# Nanobody design against a Pedobacter PepSY-like protein

The target is a beta-lactamase-inhibitor-like PepSY-like domain-containing protein from Pedobacter.

Target sequence: MKYALTFLLCLFGLFSCAQHFKLNQLESLIGQPVSSVTDSLVQHRWEVRPELSGKQGHQLYKTFSFGNHASEQGKALSWFRIQADNEITNQLYYQVSGAEAYQLILEEIKQTGAEKKDIQEIEAQQISTYYISTDYIFQTIVGNDSYTIMVMPNQ

Starting nanobody, numbered sequentially along the chain: QVQLQESGGGLVQAGGSLRLSCAASGRTSDSPIMGWFRQAPGKEREFVAAVNWVINRTYNADSVKGRFTISRDNAKNTVSLQMNSLKPEDTAVYYCAAGSENIYFASEYAYWGQGTQVTVSS

Here is the predicted structure of the unmutated complex.
């Protein structure tokens, strides 16, 4: 019965397991074709938001949403955005599902040895912090009830 | 609130140079990205160049690479666009913009200047 109970608990926690990206998973999306990233996100129940997406010349951005906000109808629980040049993903934004998941990713960023640069208050009471590592630049954007991670290559 | 004012536009012969400046005032710290867009008559506003001044990273549209150089003077809160080897197809109204997220898309910039005309004659 131990294995059956463990399996059952995992099934009941599917939303939490399916919503969580680790830092290395985010990094792995950089350099992939937009189609491959889109397929991967859709397989994990992310929905494309064409009205929040755009293309101009060789540059594009594509926005995805996950879940429904319990207290605000029509608002997603989480957002994902990729940016690409010639259909190759070169930057992403990931809105983390909550403070606990954010702290886990933040610790992963710190473990890269990234140099922290400037804390800045940006639009509407958000605080932006840049972390610069050898291979990647990360940005954390912390609002009242939102936590967003940006990842891009450090060229 | 950020206010932006362009200057330095004008008439120049093909092959010539111009330097545009954008003076920023207000809470400039909430806009780590500053950039230039241009709009020719009957065309959509298009990306030209941008700088993220926090990480010192610059971006150029393919059509202007090697000819245009964007720079920022943090002490004076100005962003400049040095435009060399100008061509008639560079003729447009040039707009300074400030934002916090996407580099390449005008819809993602929160603050805009009034624009300055650049005209390149053959």
């Amino acid at each position: 019965m131990k294995y059956a109970l463990t399996f059952l608990l995992c099934l009941f926690g599917l939303f939490s397991c399916a919503q969580h990206f680790k830092l290395n998973q985010l990094e792995s999306l950089i350099g992939q074709p937009v189609s491959s990233v889109t397929d991967s996100l859709v397989q994990h129940r992310w929905e494309v938001r064409p009205e929040l997406s755009g293309k101009q010349g060789h540059q594009l951005y594509k926005t995805f949403s996950f879940g429904n906000h319990a207290s605000e109808q029509g608002k997603a629980l989480s957002w994902f955005r990729i940016q690409a040049d010639n259909e190759i993903t070169n930057q992403l934004y990931y809105q983390v599902s909550g403070a606990e998941a954010y702290q886990l990713i933040l610790e992963e960023i710190k473990q890269t040895g990234a140099e922290k640069k400037d804390i800045q208050e940006i639009e509407a009471q958000q605080i932006s912090t840049y972390y610069i590592s050898t291979d990647y630049i990360f940005q954390t954007i912390v609002g009242n009830d939102s936590y967003t991670i940006m990842v891009m290559p450090n060229q | 609130q950020v206010q932006l004012q362009e200057s330095g536009g004008g008439l120049v012969q093909a092959g010539g140079s111009l330097r545009l400046s954008c003076a920023a005032s207000g809470r400039t710290s909430d806009s780590p990205i500053m950039g230039w867009f241009r709009q020719a008559p009957g065309k959509e506003r298009e990306f030209v160049a941008a700088v993220n001044w926090v990480i010192n990273r610059t971006y150029n549209a393919d059509s202007v690479k090697g000819r245009f150089t964007i720079s920022r003077d943090n002490a004076k809160n100005t962003v400049s666009l040095q435009m060399n080897s100008l061509k008639p197809e560079d003729t447009a109204v040039y707009y300074c913009a400030a934002g916090s997220e996407n580099i390449y898309f005008a819809s993602e910039y929160a603050y805009w200047g009034q624009g300055t005309q650049v005209t390149v004659s053959s």

Every structure and binding outcome here is a computational prediction, not a measurement.

## Design 1: E101L

If the binder is given E101L, it will likely bind better. In CDR3, Glu101 hydrogen-bonds through its backbone to the target's Tyr93. Leucine keeps that bond and also rests against the tyrosine, which plausibly suits an uncharged neighbor better than a carboxylate. Small contacts appear in CDR1 and CDR2, including one from the binder's Ile55 to the target's Met152, while framework Arg45 loses its bond to the target's Gln56. This becomes the working design.

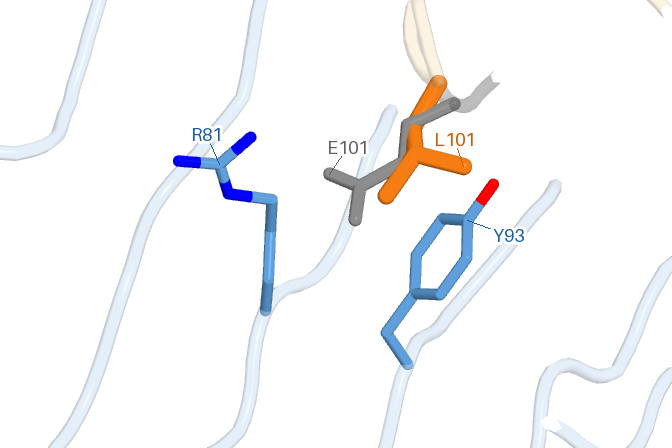
E101L beside the target's Arg81 and Tyr93, with the old side chain gray, the new one orange and target residues blue. Here and below, any dashes link polar atoms that lie close in one sampled model; the description keeps to bonds found in a majority of the models.

## Design 2: R27Y and N52R

Placed in the working design, R27Y and N52R shift predicted binding sharply for the worse. In CDR1, Arg27 touches the target's Glu123, whereas tyrosine finds no lasting partner. In CDR2, Asn52 hydrogen-bonds to the target's Tyr130; the longer arginine gives this up and reaches Gln91 and Met152 instead. Either loss could be responsible, and neither mutation is kept.

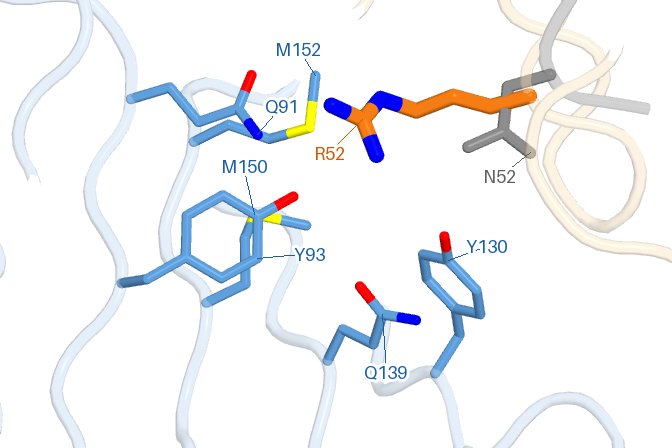
N52R among the target's Gln91, Tyr93, Tyr130, Gln139, Met150 and Met152.

## Design 3: T28S

Relative to the working design, T28S is predicted to favor complex formation. Neither threonine nor serine at this CDR1 position holds a contact with the target, so any effect is presumably indirect. The binder's Ser100 and Ala110 pick up the target's Glu123 while contacts in CDR1 and CDR2 lapse, an exchange that does not clearly explain the gain. T28S is carried forward.

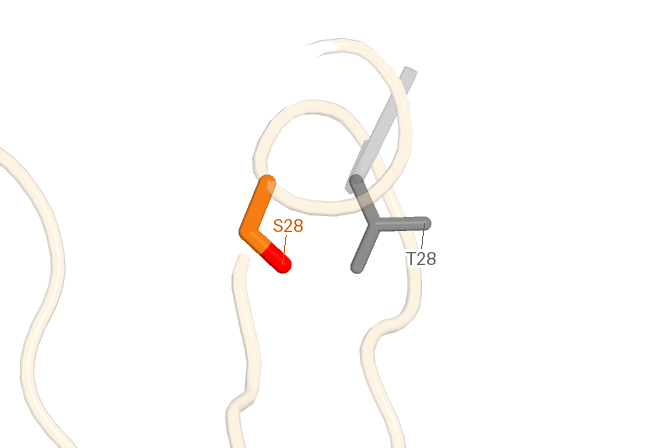
T28S, with no target residue near enough to draw.

## Design 4: L101Q

With L101Q, the binder is expected to hold about as tightly as the working design. Glutamine still lies against the target's Tyr93 and also reaches Ile141. The backbone bond to Tyr93 passes to the binder's Asn102, which lets go of the target's Gln83. Since glutamine is nearly glutamate without the charge, the earlier gain may owe more to removing that charge than to leucine's hydrophobicity. Leu101 stays.

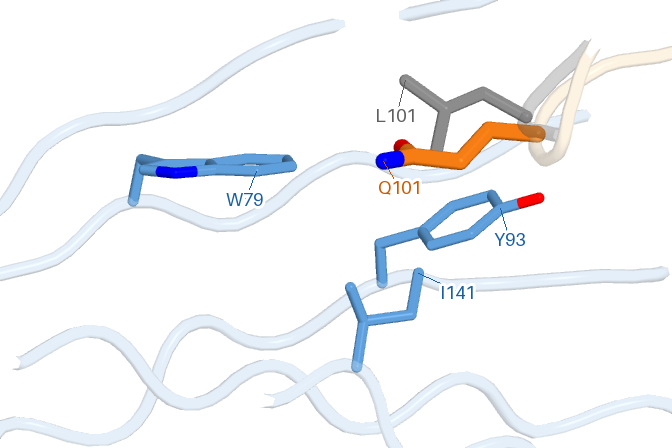
L101Q with the target's Trp79, Tyr93 and Ile141.

## Design 5: D30Y and E108D

It seems from the prediction that D30Y and E108D together are unfavorable to binding. CDR1 residue 30 only grazes the target's Gln120, Glu121 and Ile122, whether aspartate or tyrosine. In CDR3, Asp108 preserves the salt bridge from Glu108 to the target's Arg81, but with a shorter reach. That might tug on the loop, and the binder's Phe105 does lose the target's Gly54, though this pair cannot assign the blame. Both are dropped.

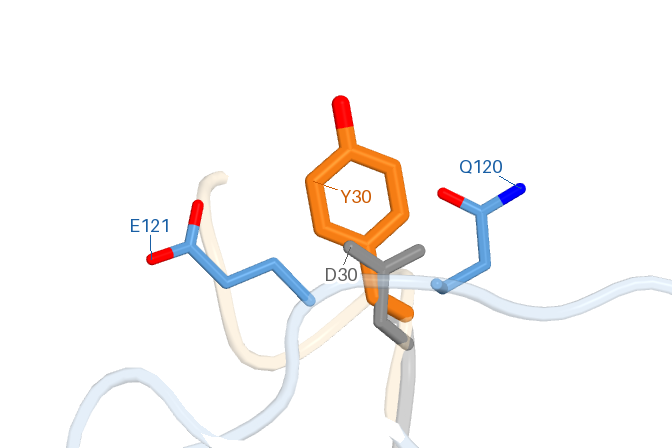
D30Y next to the target's Gln120 and Glu121.

## Design 6: F105Y

Give the binder F105Y and it will likely bind much worse. Phe105 in CDR3 lies across the target's Gly54, Lys55, Gln56, Gln59, Leu60 and Tyr61. Tyrosine gains a hydrogen bond to the Leu60 backbone but loses Gly54, Lys55 and Gln59. Accommodating the hydroxyl probably pulls the ring out of a snug seat. Phenylalanine is retained.

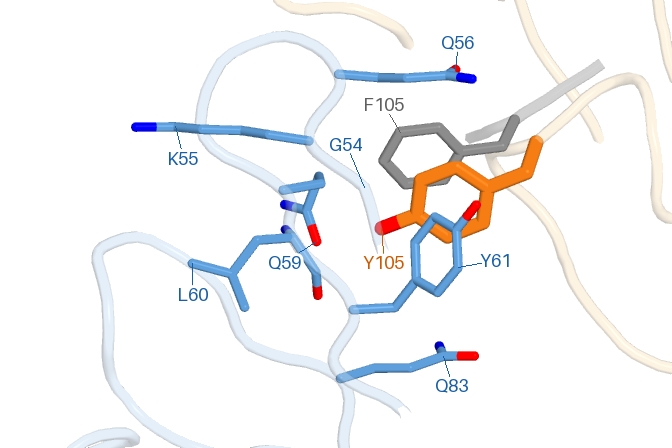
F105Y with the target's Gly54, Lys55, Gln56, Gln59, Leu60, Tyr61 and Gln83.

## Design 7: R57Y

R57Y, introduced into the working design, shifts modelled binding unfavorably. Arg57 in CDR2 touches the target's Met152 and Gln155 and hydrogen-bonds to the Pro153 backbone. Tyrosine keeps these partners, adds Ile137, and forms new hydrogen bonds to Asn154 and Gln155. The richer contacts do not explain the decline; perhaps a flexible, positive side chain suits the target's C-terminal end better. Arg57 stays.

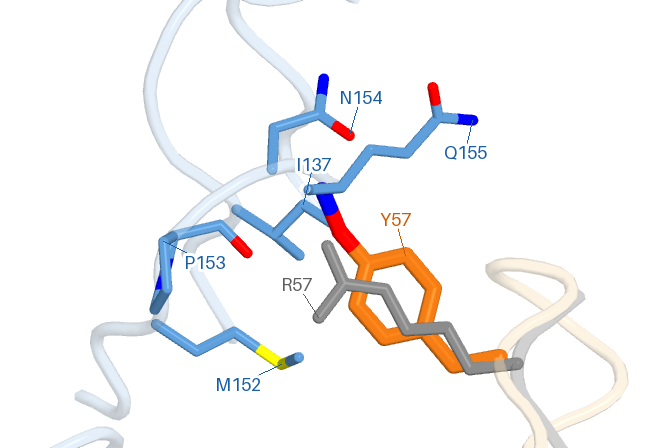
R57Y near the target's Ile137, Met152, Pro153, Asn154 and Gln155.

## Design 8: S29V and P32D

Compared with the working design, S29V with P32D is predicted to favor the complex. Both sit in CDR1, where residue 29 has no stable target contact before or after. Pro32 simply leans on the target's Tyr130, whereas aspartate also touches Ile119 and hydrogen-bonds to Tyr130 and Gln139. The binder's Ser100 and Ala110 release the target's Glu123. A carboxylate meeting hydroxyl and amide donors is an appealing explanation, but valine could also contribute by shaping the loop. Both join the working design.

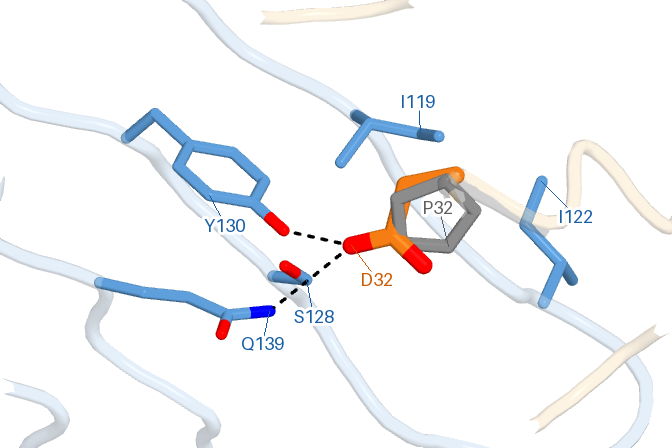
P32D with the target's Ile119, Ile122, Ser128, Tyr130 and Gln139.

## Design 9: N52L and R57K

The binder carrying N52L and R57K is expected to be far looser than the working design. Leucine cannot make the Asn52 hydrogen bond to the target's Tyr130 and settles against Met152, which the binder's Ile55 no longer touches. Lys57 keeps arginine's contact with Met152 but bonds to the target backbone at Gln155 instead of Pro153. As in design 2, a steep decline accompanies the loss of Asn52, again alongside another mutation. The pair is discarded.

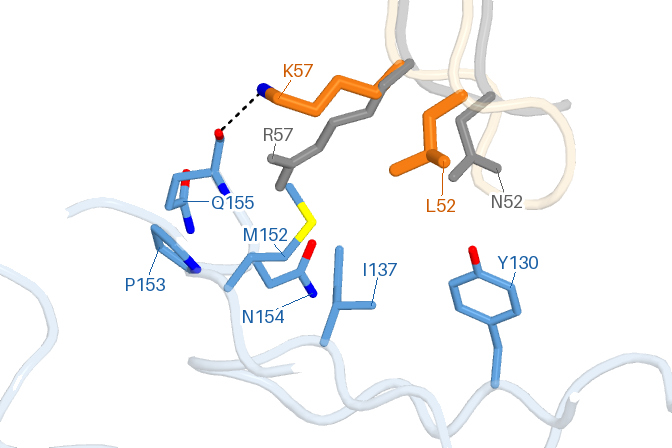
N52L and R57K with the target's Tyr130, Ile137, Met152, Pro153, Asn154 and Gln155.

## Design 10: I55E

I55E appears strongly unfavorable to predicted binding. Ile55 in CDR2 nestles against the target's Tyr130, Ile137 and Met152, a largely hydrophobic patch. With glutamate, no reliable bound arrangement emerges, so its contacts cannot be described. The cost of burying a charge there is the likely cause. Isoleucine stays.

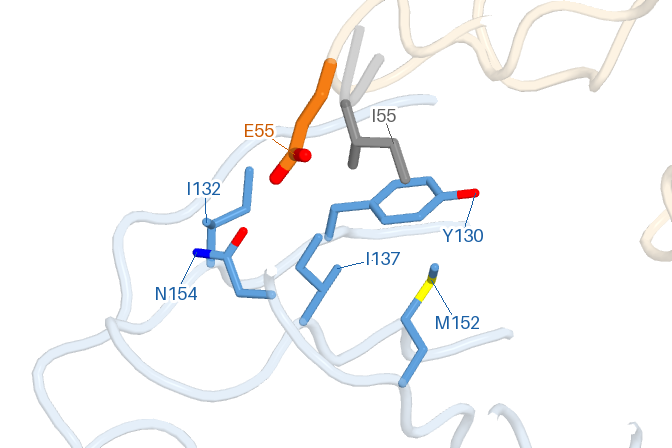
I55E laid onto the earlier design's pose, near the target's Tyr130, Ile132, Ile137, Met152 and Asn154.

## Design 11: D30Y

If the binder receives D30Y alone, it will likely bind no differently. Asp30 now touches the target's Ile119, and tyrosine trades that for Gln120 and Glu121 along the same loop. This tolerance points to E108D as the liability in design 5, although CDR1 has changed since then. The mutation is not adopted.

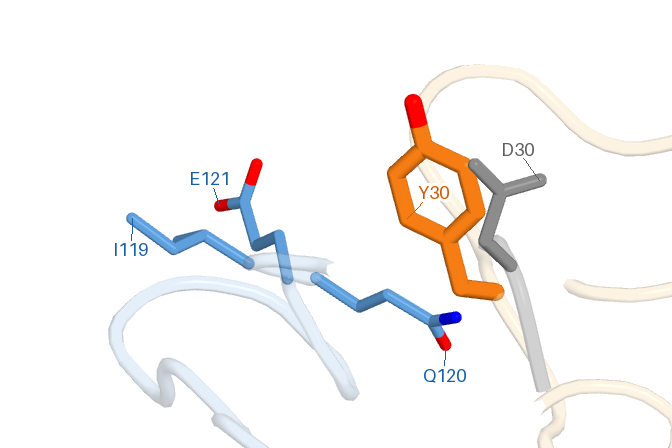
D30Y beside the target's Ile119, Gln120 and Glu121.

## Design 12: I103V

Placed in the working design, I103V leaves predicted binding where it was. Neither side chain at this CDR3 position stays in touch with the target, so trimming a methyl group plausibly costs little. The neighboring Asn102 sits more closely against the target's Gln83, without evident benefit. Ile103 remains.

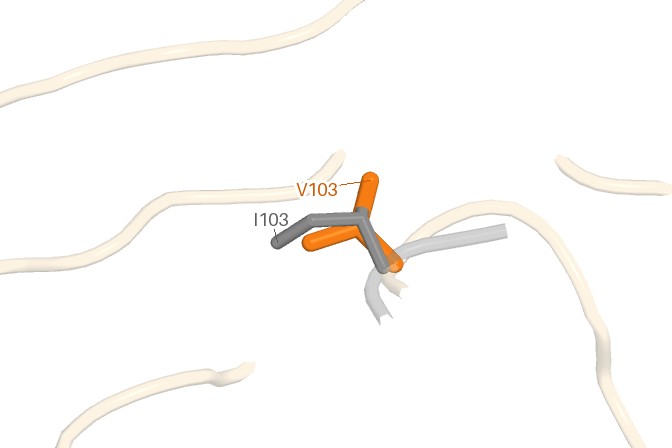
I103V, with no target residue close enough to show.

## Design 13: R57K

Relative to the working design, R57K seems to leave modelled complex formation unaffected. Lysine keeps the contact with the target's Met152 and loses the bond to the Pro153 backbone, so that bond looks dispensable. Design 9 was built on this same working design, which makes N52L the probable cause of its decline. Arginine is kept.

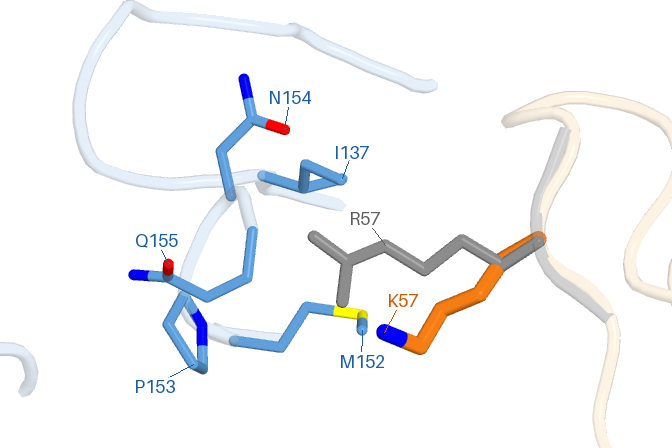
R57K with the target's Ile137, Met152, Pro153, Asn154 and Gln155.

## Design 14: L101T

With L101T, predicted binding is on par with the working design. Threonine preserves both the backbone bond and the close contact with the target's Tyr93. The binder's Val54 and Tyr111 gain the target's Asp118 and Glu123, respectively, to no net effect. Leucine, glutamine and threonine all serve here, consistent with a preference for an uncharged residue. Leu101 stays.

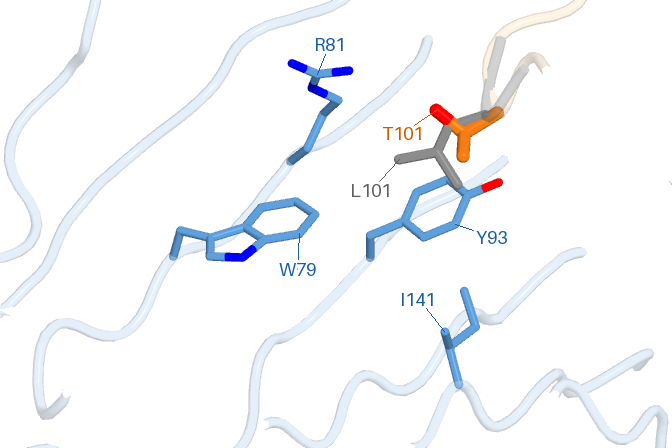
L101T among the target's Trp79, Arg81, Tyr93 and Ile141.

## Design 15: S28G

The prediction suggests that S28G is inconsequential for binding. Glycine, like serine, makes no persistent target contact from this part of CDR1. The serine hydroxyl therefore seems unnecessary, and the gain from T28S may have come from shedding threonine's branch. Ser28 is retained.

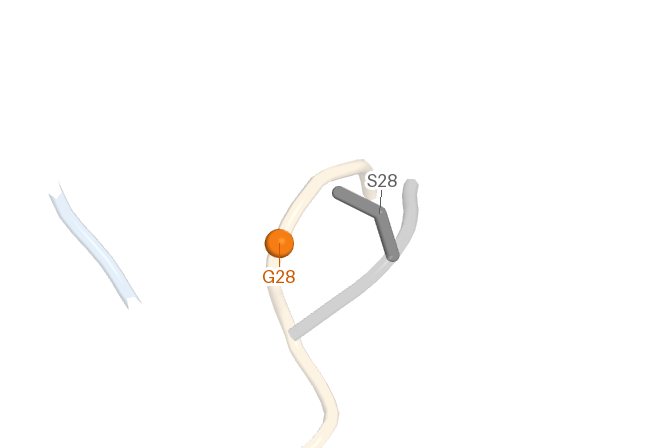
S28G, with the old binder laid onto the new pose and no target residue near enough to draw.

## What this target wants

The best overall is design 8, carrying T28S, S29V, P32D and E101L. It is predicted to bind far better than the starting nanobody, with moderate confidence in the modelled interface.

Final sequence: QVQLQESGGGLVQAGGSLRLSCAASGRSVDSDIMGWFRQAPGKEREFVAAVNWVINRTYNADSVKGRFTISRDNAKNTVSLQMNSLKPEDTAVYYCAAGSLNIYFASEYAYWGQGTQVTVSS

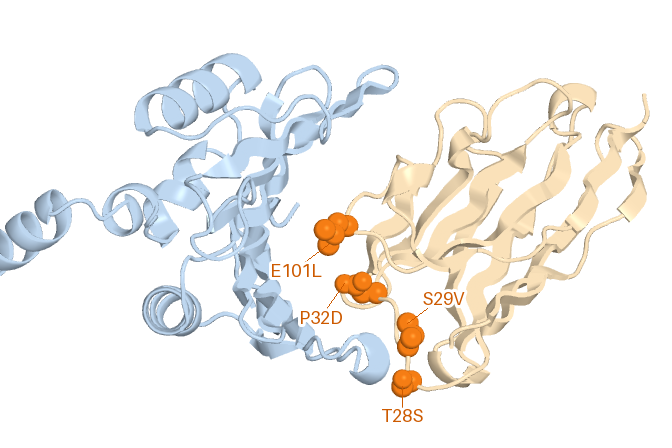
The final complex, with the target pale blue, the binder pale orange and side chains that differ from the start as orange spheres.

Around the target's Tyr130, the predictions favor a mix of hydrogen bonding and hydrophobic contact. Binder Asn52 bonds to the tyrosine, and Ile55 covers the patch it forms with Ile137 and Met152. Asp32, whose benefit is not separated from that of Val29, bonds to the target's Tyr130 and Gln139. Binder position 57 does well with arginine or lysine against the target's Met152.

In CDR3, they favor an uncharged residue 101 against the target's Tyr93, phenylalanine at 105 on the target surface running from Gly54 to Tyr61, and probably glutamate's full length at 108 for the salt bridge to the target's Arg81. Binder positions 28, 30 and 103 allow some latitude.

The predictions argue against replacing the binder's Asn52, or placing glutamate at its positions 55 or 101 or tyrosine at 57 or 105. In both of those tyrosine designs, new hydrogen bonds come with weaker predicted binding, so an added contact is not enough reason to keep a mutation.